A nanobody against a DUF4286 protein, mutation by mutation

The starting design is a 126-residue nanobody (VHH) that sits against a mostly helical surface of its target, a DUF4286 domain-containing protein from the Microgenomates group. All structures and binding outcomes described here are computed, not measured.

Target sequence: MKVLQWSMTIPNNKEQAFIKWFDEFAGPTLEGFGAKKHELHKVEDKQIIGRQTLEKNRFIERVYFEDSFNLPDYFTNVKNNSEAHKLSQSYEEIFGATDIELRILVSP

Starting nanobody: QVQLVETGGGLVQPGGSLRLSCTASGFTSGMIILRWVRQAPGKGLEWLSGIIVDSGDTTYADSVKGRFTISRDNAKNTLYLQMNSLQPDDTAVYFCAALVFSPNRARGTTSITDYWGQGTQVTVSS

The two are predicted to dock like this:
Amino acid sequence: MKVLQWSMTIPNNKEQAFIKWFDEFAGPTLEGFGAKKHELHKVEDKQIIGRQTLEKNRFIERVYFEDSFNLPDYFTNVKNNSEAHKLSQSYEEIFGATDIELRILVSP
Amino acid sequence: QVQLVETGGGLVQPGGSLRLSCTASGFTSGMIILRWVRQAPGKGLEWLSGIIVDSGDTTYADSVKGRFTISRDNAKNTLYLQMNSLQPDDTAVYFCAALVFSPNRARGTTSITDYWGQGTQVTVSS
């Protein structure tokens, strides 16, 4: 599986609306763009091992694709897709997401 | 049928205040976000503020935070933008817009539809 992993901070007062929106709308939309699976996780504030961070209310979104999936083509298609733009803008404009990071995870 | 109609634009002096209204009706289902967006002369669109209809949660662009206030009267289906401390660089056409997320159970996806009003002119000039 190829994995797009997004991480972001969501303000406390927007958490419940964000979780509901992701589960009902954002996740299914991402699967409509070719993902096989989507996940949303809230990071526990308590650090078990390692340096304590100051980050609060972090969320991790993972979107899973088959290994044969062409991610460069996907990014090009998403850039030109109006629904994808509206979805992407919603994280910040509706839910106040900050410190947005994207990583691509691949099987070793 | 979705309808968005803006009113309340006009001429105002620097430092003045203005309240825009938008009647927003005809939505059937889904998650509805109402927004204010502006376009200054010769510039692109600038998102200003949004409100989630169901929860009332609001969000602001940094450029207007503290000066502009979004609100909604659910009974009248009317969105408001209260604009204070207006300056000449706030001169623009102001649009009411709606972003609607609707489930598409036949496709297993979401439909995302964007609706726009016709805009109202705000001019800040001495």
């Amino acid at each position: 599986m190829k994995v797009l992993q997004w991480s972001m901070t969501i303000p406390n007062n927007k958490e419940q609306a964000f979780i509901k929106w992701f589960d009902e709308f954002a996740g299914p939309t991402l699967e409509g763009f070719g993902a096989k699976k989507h996940e949303l996780h809230k990071v526990e504030d308590k650090q078990i091992i390692g340096r304590q961070t100051l980050e609060k209310n972090r969320f991790i979104e993972r979107v899973y694709f088959e290994d044969s999936f062409n991610l460069p083509d996907y990014f090009t298609n998403v850039k030109n897709n109006s629904e994808a733009h509206k979805l992407s803008q919603s994280y910040e404009e509706i839910f106040g997401a900050t410190d947005i990071e994207l990583r691509i995870l691949v099987s070793p | 049928q979705v309808q968005l109609v803006e009113t309340g634009g006009g001429l105002v002096q620097p430092g003045g205040s203005l309240r825009l209204s938008c009647t927003a009706s005809g939505f059937t289902s889904g998650m509805i976000i109402l927004r204010w967006v502006r376009q200054a002369p010769g510039k692109g669109l600038e998102w200003l503020s949004g409100i989630i209809v169901d929860s009332g949660d609001t969000t602001y662009a940094d450029s207007v935070k503290g000066r502009f206030t979004i609100s909604r009267d659910n009974a009248k289906n009317t969105l408001y933008l209260q604009m204070n401390s207006l300056q000449p660089d706030d001169t623009a056409v102001y649009f009411c817009a709606a972003l609607v997320f609707s489930p598409n159970r036949a496709r297993g996806t979401t439909s995302i539809t964007d609706y726009w009003g016709q805009g109202t002119q705000v001019t800040v000039s001495s």

Residues are numbered sequentially along each chain, not by an antibody scheme. The target offers a hydrophobic patch made of Trp21, Phe25, Ile94 and Phe95, which the binder covers with its three binding loops: Met31 and Ile33 from CDR1, Ile52 from CDR2 and Phe101 from CDR3. On one side, the binder's Trp47, Thr58 and Thr59 meet the region around target Lys14 and Glu93. Elsewhere, CDR3 reaches target Thr29 through Thr110, and the helix bearing Glu83, Lys86 and Leu87 through Leu99, Ile112 and Asp114. Each variant is made from, and compared with, the best design so far, called the incumbent.

The first variant changes Phe101 to Ser and Ser102 to Thr, and it ranks far lower than the start. Phe101 lies against target Trp21 and Phe25, whereas Ser102 only grazes Phe25. The model cannot place the variant reliably, so its contacts are unknown. Losing the aromatic ring is the likelier cause, although the two mutations are not separated.

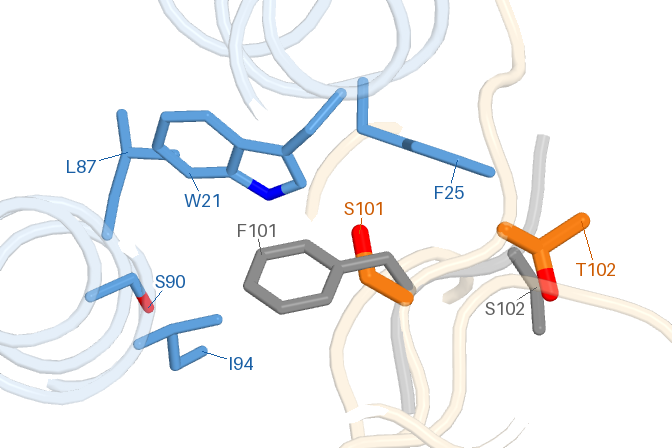
Phe101 to Ser and Ser102 to Thr, laid onto the earlier pose, with old side chains gray, new ones orange and target residues, including Trp21 and Phe25, blue. These views use one predicted model apiece and draw its polar contacts as dashes; a bond that most other predictions lack is treated as absent in the text.

With Met31 to Phe and Ile33 to Val, the nanobody is expected to be a stronger binder. Phe31 touches target Trp21, Phe25 and Phe95 just as methionine does, and the shorter Val33 still reaches target Ile94. The binder's Phe101 now also meets Ile94, suggesting that the hydrophobic cluster settles together more closely. Either mutation could be responsible, and both pass into the new incumbent.

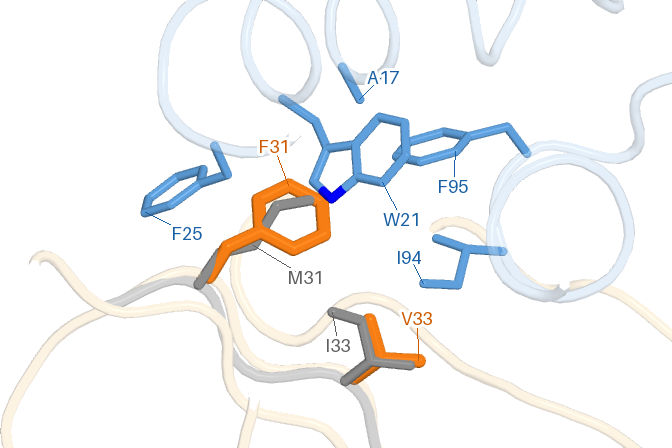
Met31 to Phe and Ile33 to Val, beside target Trp21, Phe25, Ile94 and Phe95.

Changing Phe31 to Met and Ile52 to Trp makes the design far less likely to bind, by the model. No dependable complex emerges. Methionine already fits at position 31 in the starting design, so suspicion falls on tryptophan, whose double ring may be too large for the space Ile52 fills against target Ile94 and Phe95.

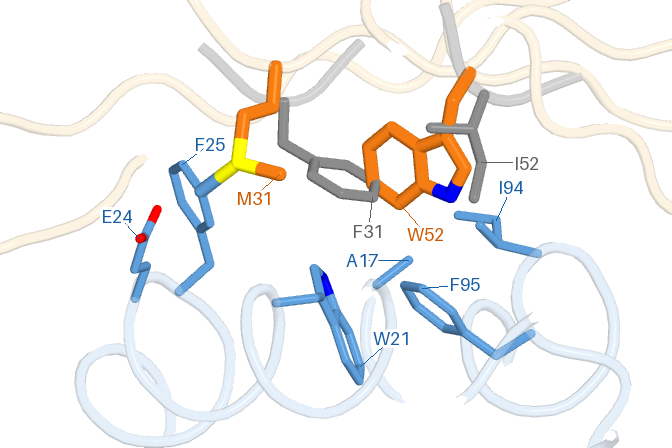
Phe31 to Met and Ile52 to Trp, with target Trp21, Phe25, Ile94 and Phe95.

Phe101 to Val, made alone, ranks far lower. In the incumbent this ring spans target Trp21, Phe25 and Ile94, and without it the model finds no convincing way to dock the nanobody. Valine is hydrophobic too, but short and branched near the backbone. The position therefore seems to need reach or a flat aromatic face as well as nonpolar character.

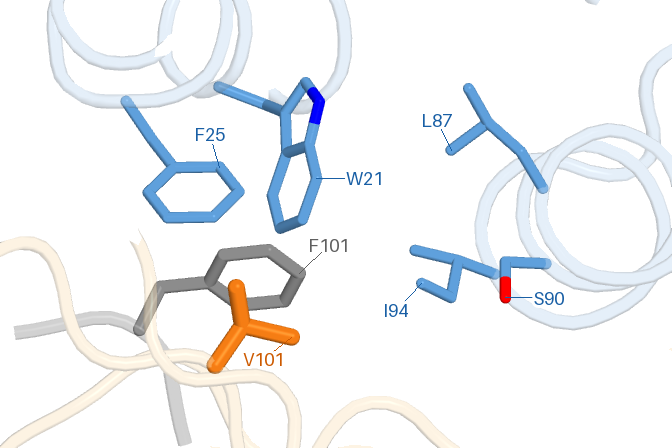
Phe101 to Val, facing target Trp21, Phe25 and Ile94.

A variant pairing Asp57 to Gly with Phe101 to Met is expected to be a much weaker binder. Its placement is uncertain. Methionine is longer than valine, but a flexible chain may be a poor substitute for a rigid ring. Asp57 only brushes target Asn13, Lys14 and Ala17, yet glycine there could add a cost by loosening CDR2.

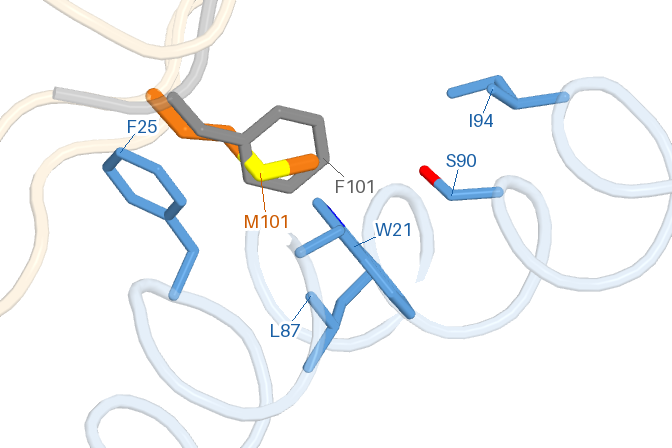
Phe101 to Met, near target Trp21, Phe25 and Ile94.

The single mutation Asp114 to Lys leaves the nanobody far less likely to bind, by the model. Asp114 rests against target Lys86, putting a negative side chain beside a positive one. Reversing the charge plausibly turns attraction into repulsion, and the prediction no longer settles on a bound arrangement. A residue outside the hydrophobic patch can thus matter a great deal.

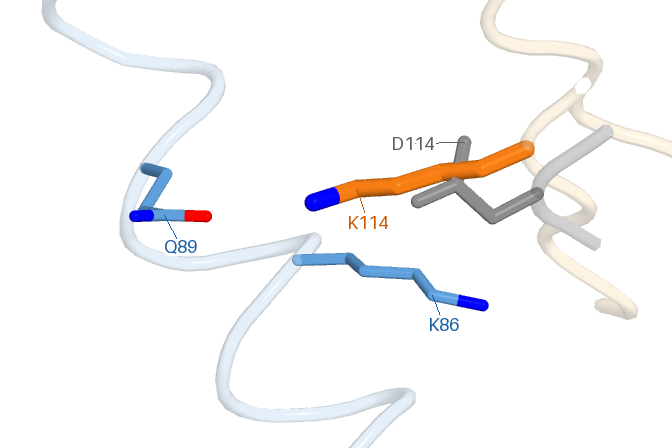
Asp114 to Lys, next to target Lys86 and Gln89.

Thr59 to Gln together with Phe101 to Leu ranks far below the incumbent. Thr59 fits against target Lys14, Glu93 and Ile94 and hydrogen-bonds to the backbone of Glu93. Glutamine carries its polar group farther out and may overshoot that partner, while leucine removes the ring at 101. With no trustworthy structure for the variant, the loss cannot be divided between them.

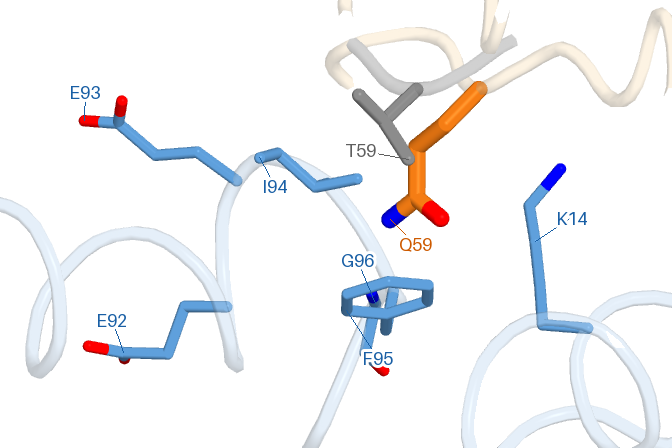
Thr59 to Gln, among target Lys14, Glu93 and Ile94.

When Leu99 goes to Val and Asp114 to Leu, a much weaker binder is expected. Both original residues contact target Lys86, and the variant has no well-defined position on the target. A lysine offers a hydrocarbon stem and a charged tip. Valine may fall short of the stem, and leucine has no charge to complement the tip.

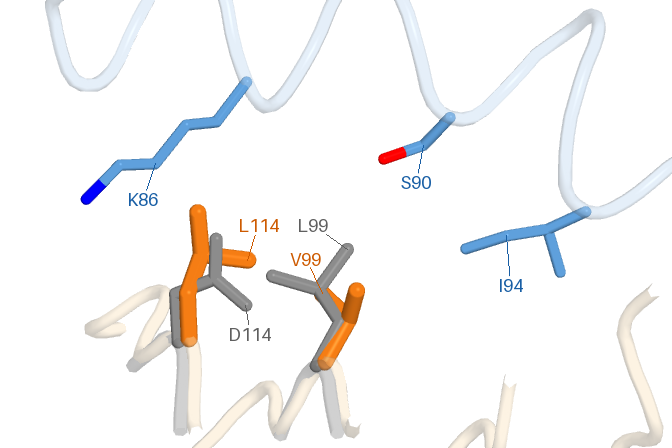
Asp114 to Leu and Leu99 to Val, with target Lys86, Ser90 and Ile94.

Combining Arg107 to Leu with Ile112 to Val gives a variant that ranks lower. Neither side chain at 107 makes a lasting contact with the target. Val112 keeps the backbone hydrogen bond to target Glu83 and still touches Lys86, but no longer packs against Glu83 or Leu87. That thinner packing may outweigh a new backbone hydrogen bond from binder Thr110 to target Thr29, though an indirect effect of Leu107 remains possible.

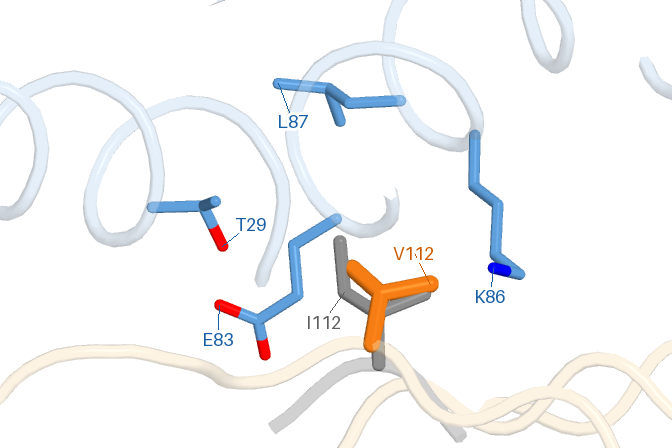
Ile112 to Val, beside target Glu83, Lys86 and Leu87.

Asp57 to Ala, on its own, makes binding less likely, by the model. Aspartate skims target Asn13, Lys14 and Ala17, and alanine skims only the first two. Such faint contacts do not explain the result well. Perhaps alanine gives up a weak attraction to Lys14 and is too small to offer packing in return.

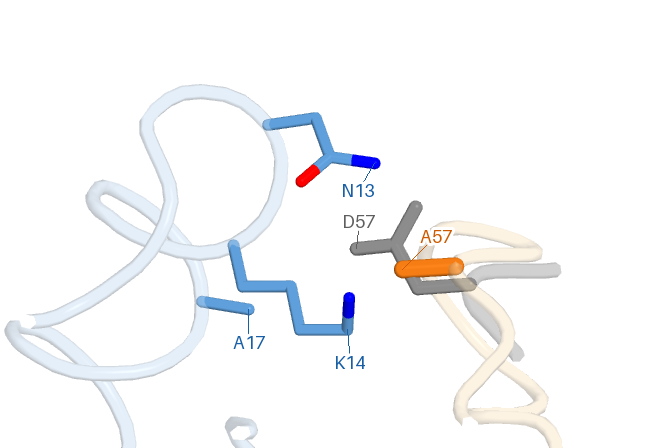
Asp57 to Ala, near target Asn13, Lys14 and Ala17.

The variant carrying Phe31 to Tyr and Phe101 to Leu ranks far lower. Both phenylalanines press on target Trp21 and Phe25, and with both replaced the model cannot locate the binder with confidence. Tyrosine brings a hydroxyl into nonpolar surroundings, which can be costly. However, Leu101 also appears in an earlier variant that falls far, so this says little about tyrosine itself.

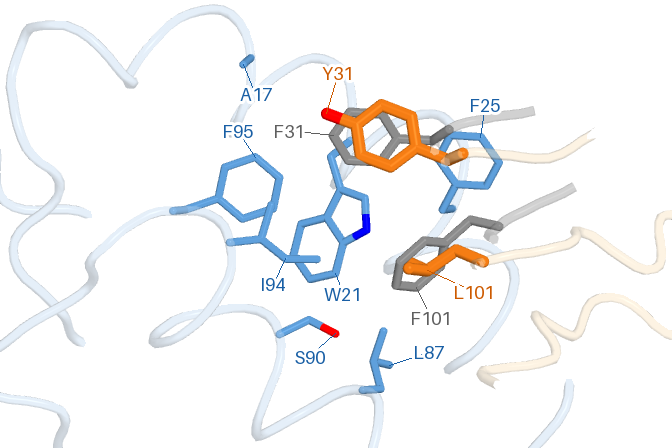
Phe31 to Tyr and Phe101 to Leu, against target Trp21, Phe25, Ile94 and Phe95.

Mutating Phe31 to Lys and Asp114 to Ser is expected to give a far weaker binder. There is no reliable complex to inspect, but each mutation has a plausible cost. Lysine puts a charge among target Trp21, Phe25 and Phe95, where it would have to shed water, and serine removes the negative charge beside target Lys86.

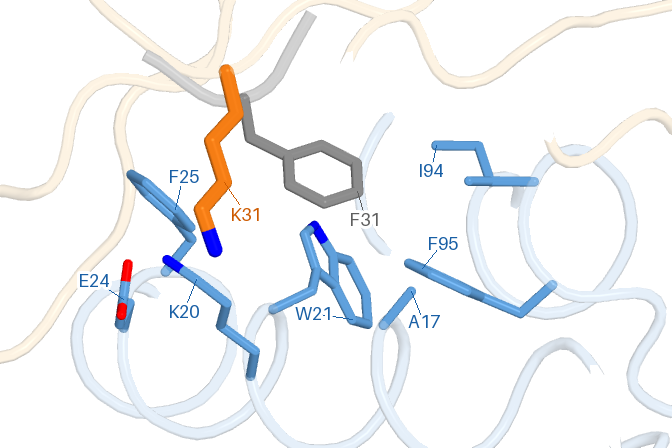
Phe31 to Lys, laid onto the earlier pose, with target Trp21, Phe25 and Phe95.

Phe31 to Met with Asp57 to Val ranks higher, and this variant becomes the incumbent. Met31 keeps the same aromatic partners, while Val57 makes firm contact with target Lys14, which aspartate only grazes. Nearby, binder Thr59 moves its hydrogen bond from the backbone of target Glu93 to that of Ile94. Valine may have the bulk to lean on the lysine's stem where alanine does not, although its effect is not isolated. Position 31 evidently does not require a ring.

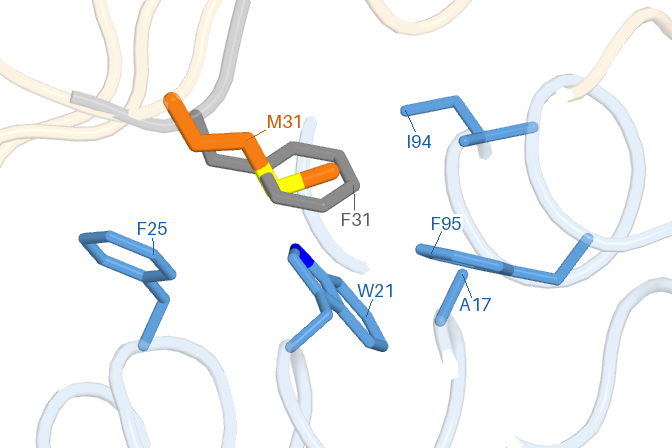
Phe31 to Met, facing target Trp21, Phe25 and Phe95.

With Thr110 changed to Tyr, the design is far less likely to bind, by the model. Thr110 tucks against target Phe25 and hydrogen-bonds both to that residue's backbone and to target Thr29. Tyrosine also has a hydroxyl, but at the far end of a large ring, so it probably cannot make those bonds in the same space. No clear binding mode is predicted.

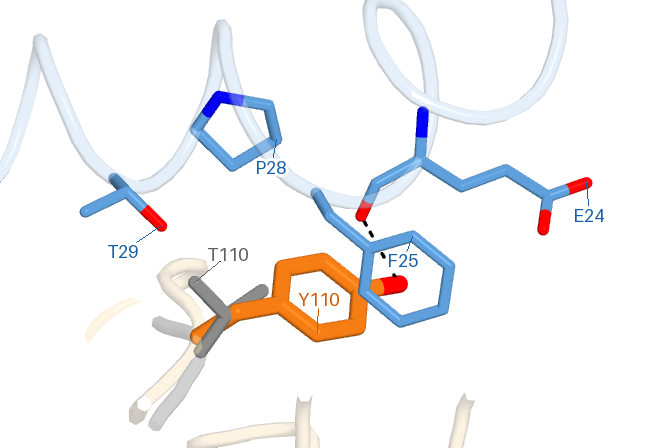
Thr110 to Tyr, beside target Phe25, Pro28 and Thr29.

Val57 to Asp plus Ile112 to Val yields what is expected to be a weaker binder. Position 57 returns to glancing contacts, and Thr59 shifts its hydrogen bond back to target Glu93. Here Val112 retains all of isoleucine's partners, and some packing is even gained, by binder Thr59 on target Ile94 and binder Phe101 on target Leu87. The contacts point toward the loss of Val57, but Val112 is in an earlier lower-ranked variant too and may share the cost.

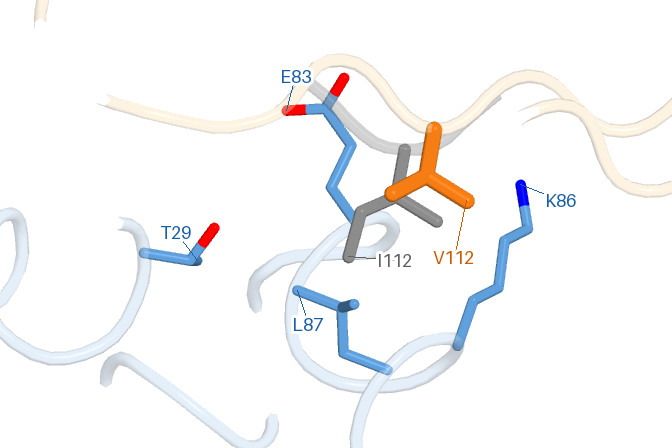
Ile112 to Val, with target Thr29, Glu83, Lys86 and Leu87.

Pro103 to Arg, a single mutation, ranks far higher and is carried forward in the new incumbent. Although Pro103 touches target Phe25 in the starting design, by this stage it has no consistent contact. Arginine stretches along target Phe25 and Pro28 and hydrogen-bonds to the backbone of Glu24. Binder Thr110 adjusts, giving up its packing and hydrogen bond at Phe25 for contact with Pro28. The gain probably comes from a long side chain that can both pack with its stem and donate a hydrogen bond, widening the interface.

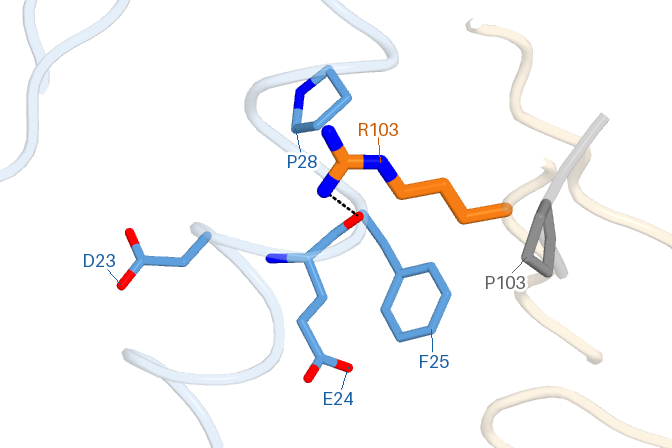
Pro103 to Arg, near target Glu24, Phe25 and Pro28.

Introducing Phe101 to Ile and Ser111 to Pro makes binding much less likely, by the model. The variant cannot be docked with any certainty. Isoleucine lacks the ring that spans target Trp21, Phe25 and Ile94. Ser111 hardly reaches target Glu83, but proline restricts the backbone and could disturb the binder's Thr110 and Ile112 on either side.

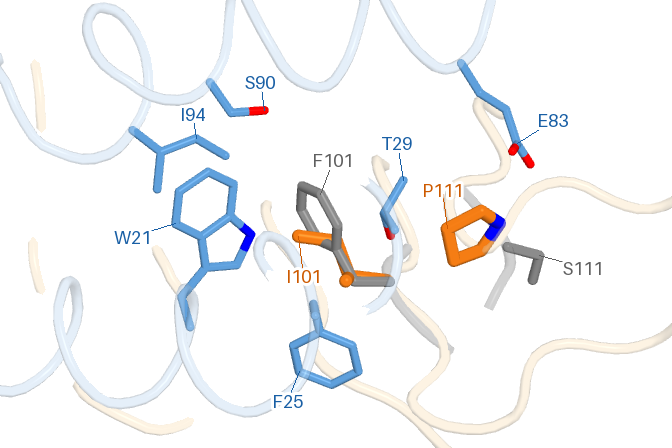
Phe101 to Ile and Ser111 to Pro, laid onto the earlier pose, with target Trp21, Phe25, Glu83 and Ile94.

Phe101 to Ile combined with Arg103 to Pro is expected to produce a much weaker binder. The pair removes the central ring and the arginine that reaches target Glu24, Phe25 and Pro28, leaving no credible bound structure. Earlier designs dock with proline at 103, so the loss of a defined complex more likely traces to Ile101.

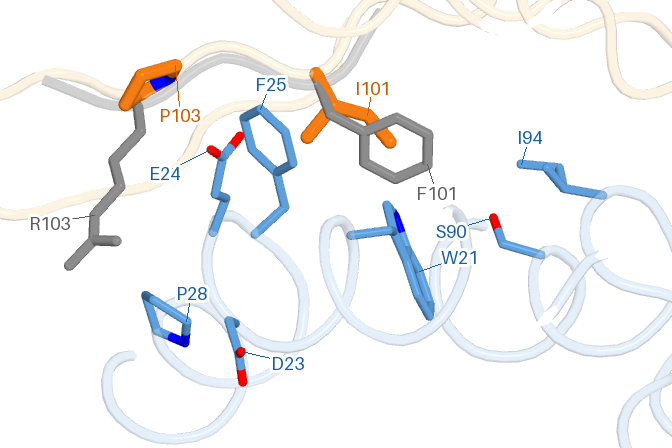
Phe101 to Ile and Arg103 to Pro, among target Trp21, Glu24, Phe25, Pro28 and Ile94.

Changing Ile52 to Leu puts the variant lower in the ranking. Isoleucine sits against target Ile94 and Phe95, whereas leucine makes only marginal contact with Ala17 and Phe95. Binder Met31 also loses its contact with Phe95. The two side chains have the same atoms and differ in where they branch, so shape appears to govern the fit here.

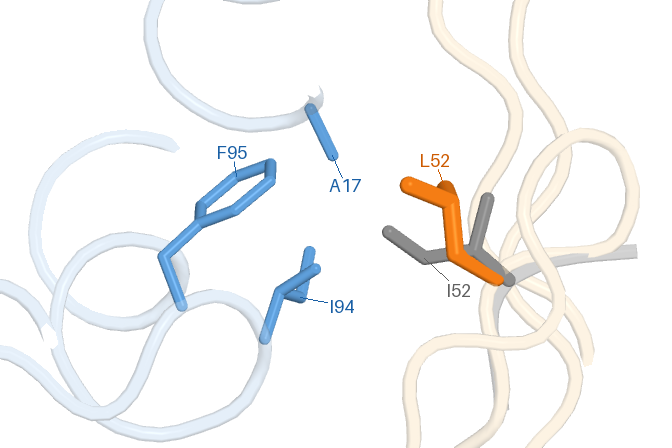
Ile52 to Leu, beside target Ala17, Ile94 and Phe95.

The best design overall is the incumbent that gains Arg103. It differs from the start by Ile33 to Val, Asp57 to Val and Pro103 to Arg, with position 31 back at methionine. It ranks far higher than the start, and its interface is predicted with confidence.

Final nanobody: QVQLVETGGGLVQPGGSLRLSCTASGFTSGMIVLRWVRQAPGKGLEWLSGIIVDSGVTTYADSVKGRFTISRDNAKNTLYLQMNSLQPDDTAVYFCAALVFSRNRARGTTSITDYWGQGTQVTVSS

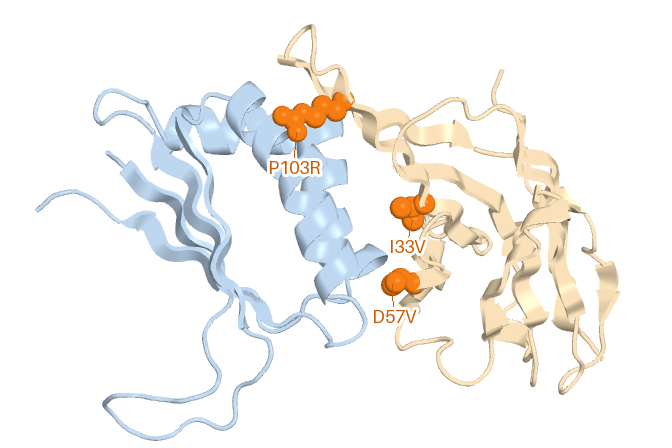
The whole final complex, with the target pale blue, the binder pale orange and the side chains that differ from the start shown as orange spheres.

The predictions favor a binder that covers the target's Trp21, Phe25, Ile94 and Phe95 with closely fitted hydrophobic side chains. That means phenylalanine at 101, since every variant replacing it ranks far lower, although only valine is tested alone. It also means isoleucine at 52, methionine or phenylalanine at 31, and a small branched residue such as valine at 33.

Around this core, they favor arginine at 103 to reach target Glu24, Phe25 and Pro28, threonine at 110 to hydrogen-bond to target Thr29, and aspartate at 114 beside target Lys86. With support only from paired mutations, they also favor Val57 and Thr59 near target Lys14, and Leu99 and Ile112 along the helix bearing Lys86. The changes to avoid are losing the ring at 101, putting a positive charge at 114 or probably at 31, placing a bulky aromatic at 110 or probably at 52, and assuming that leucine can stand in for Ile52.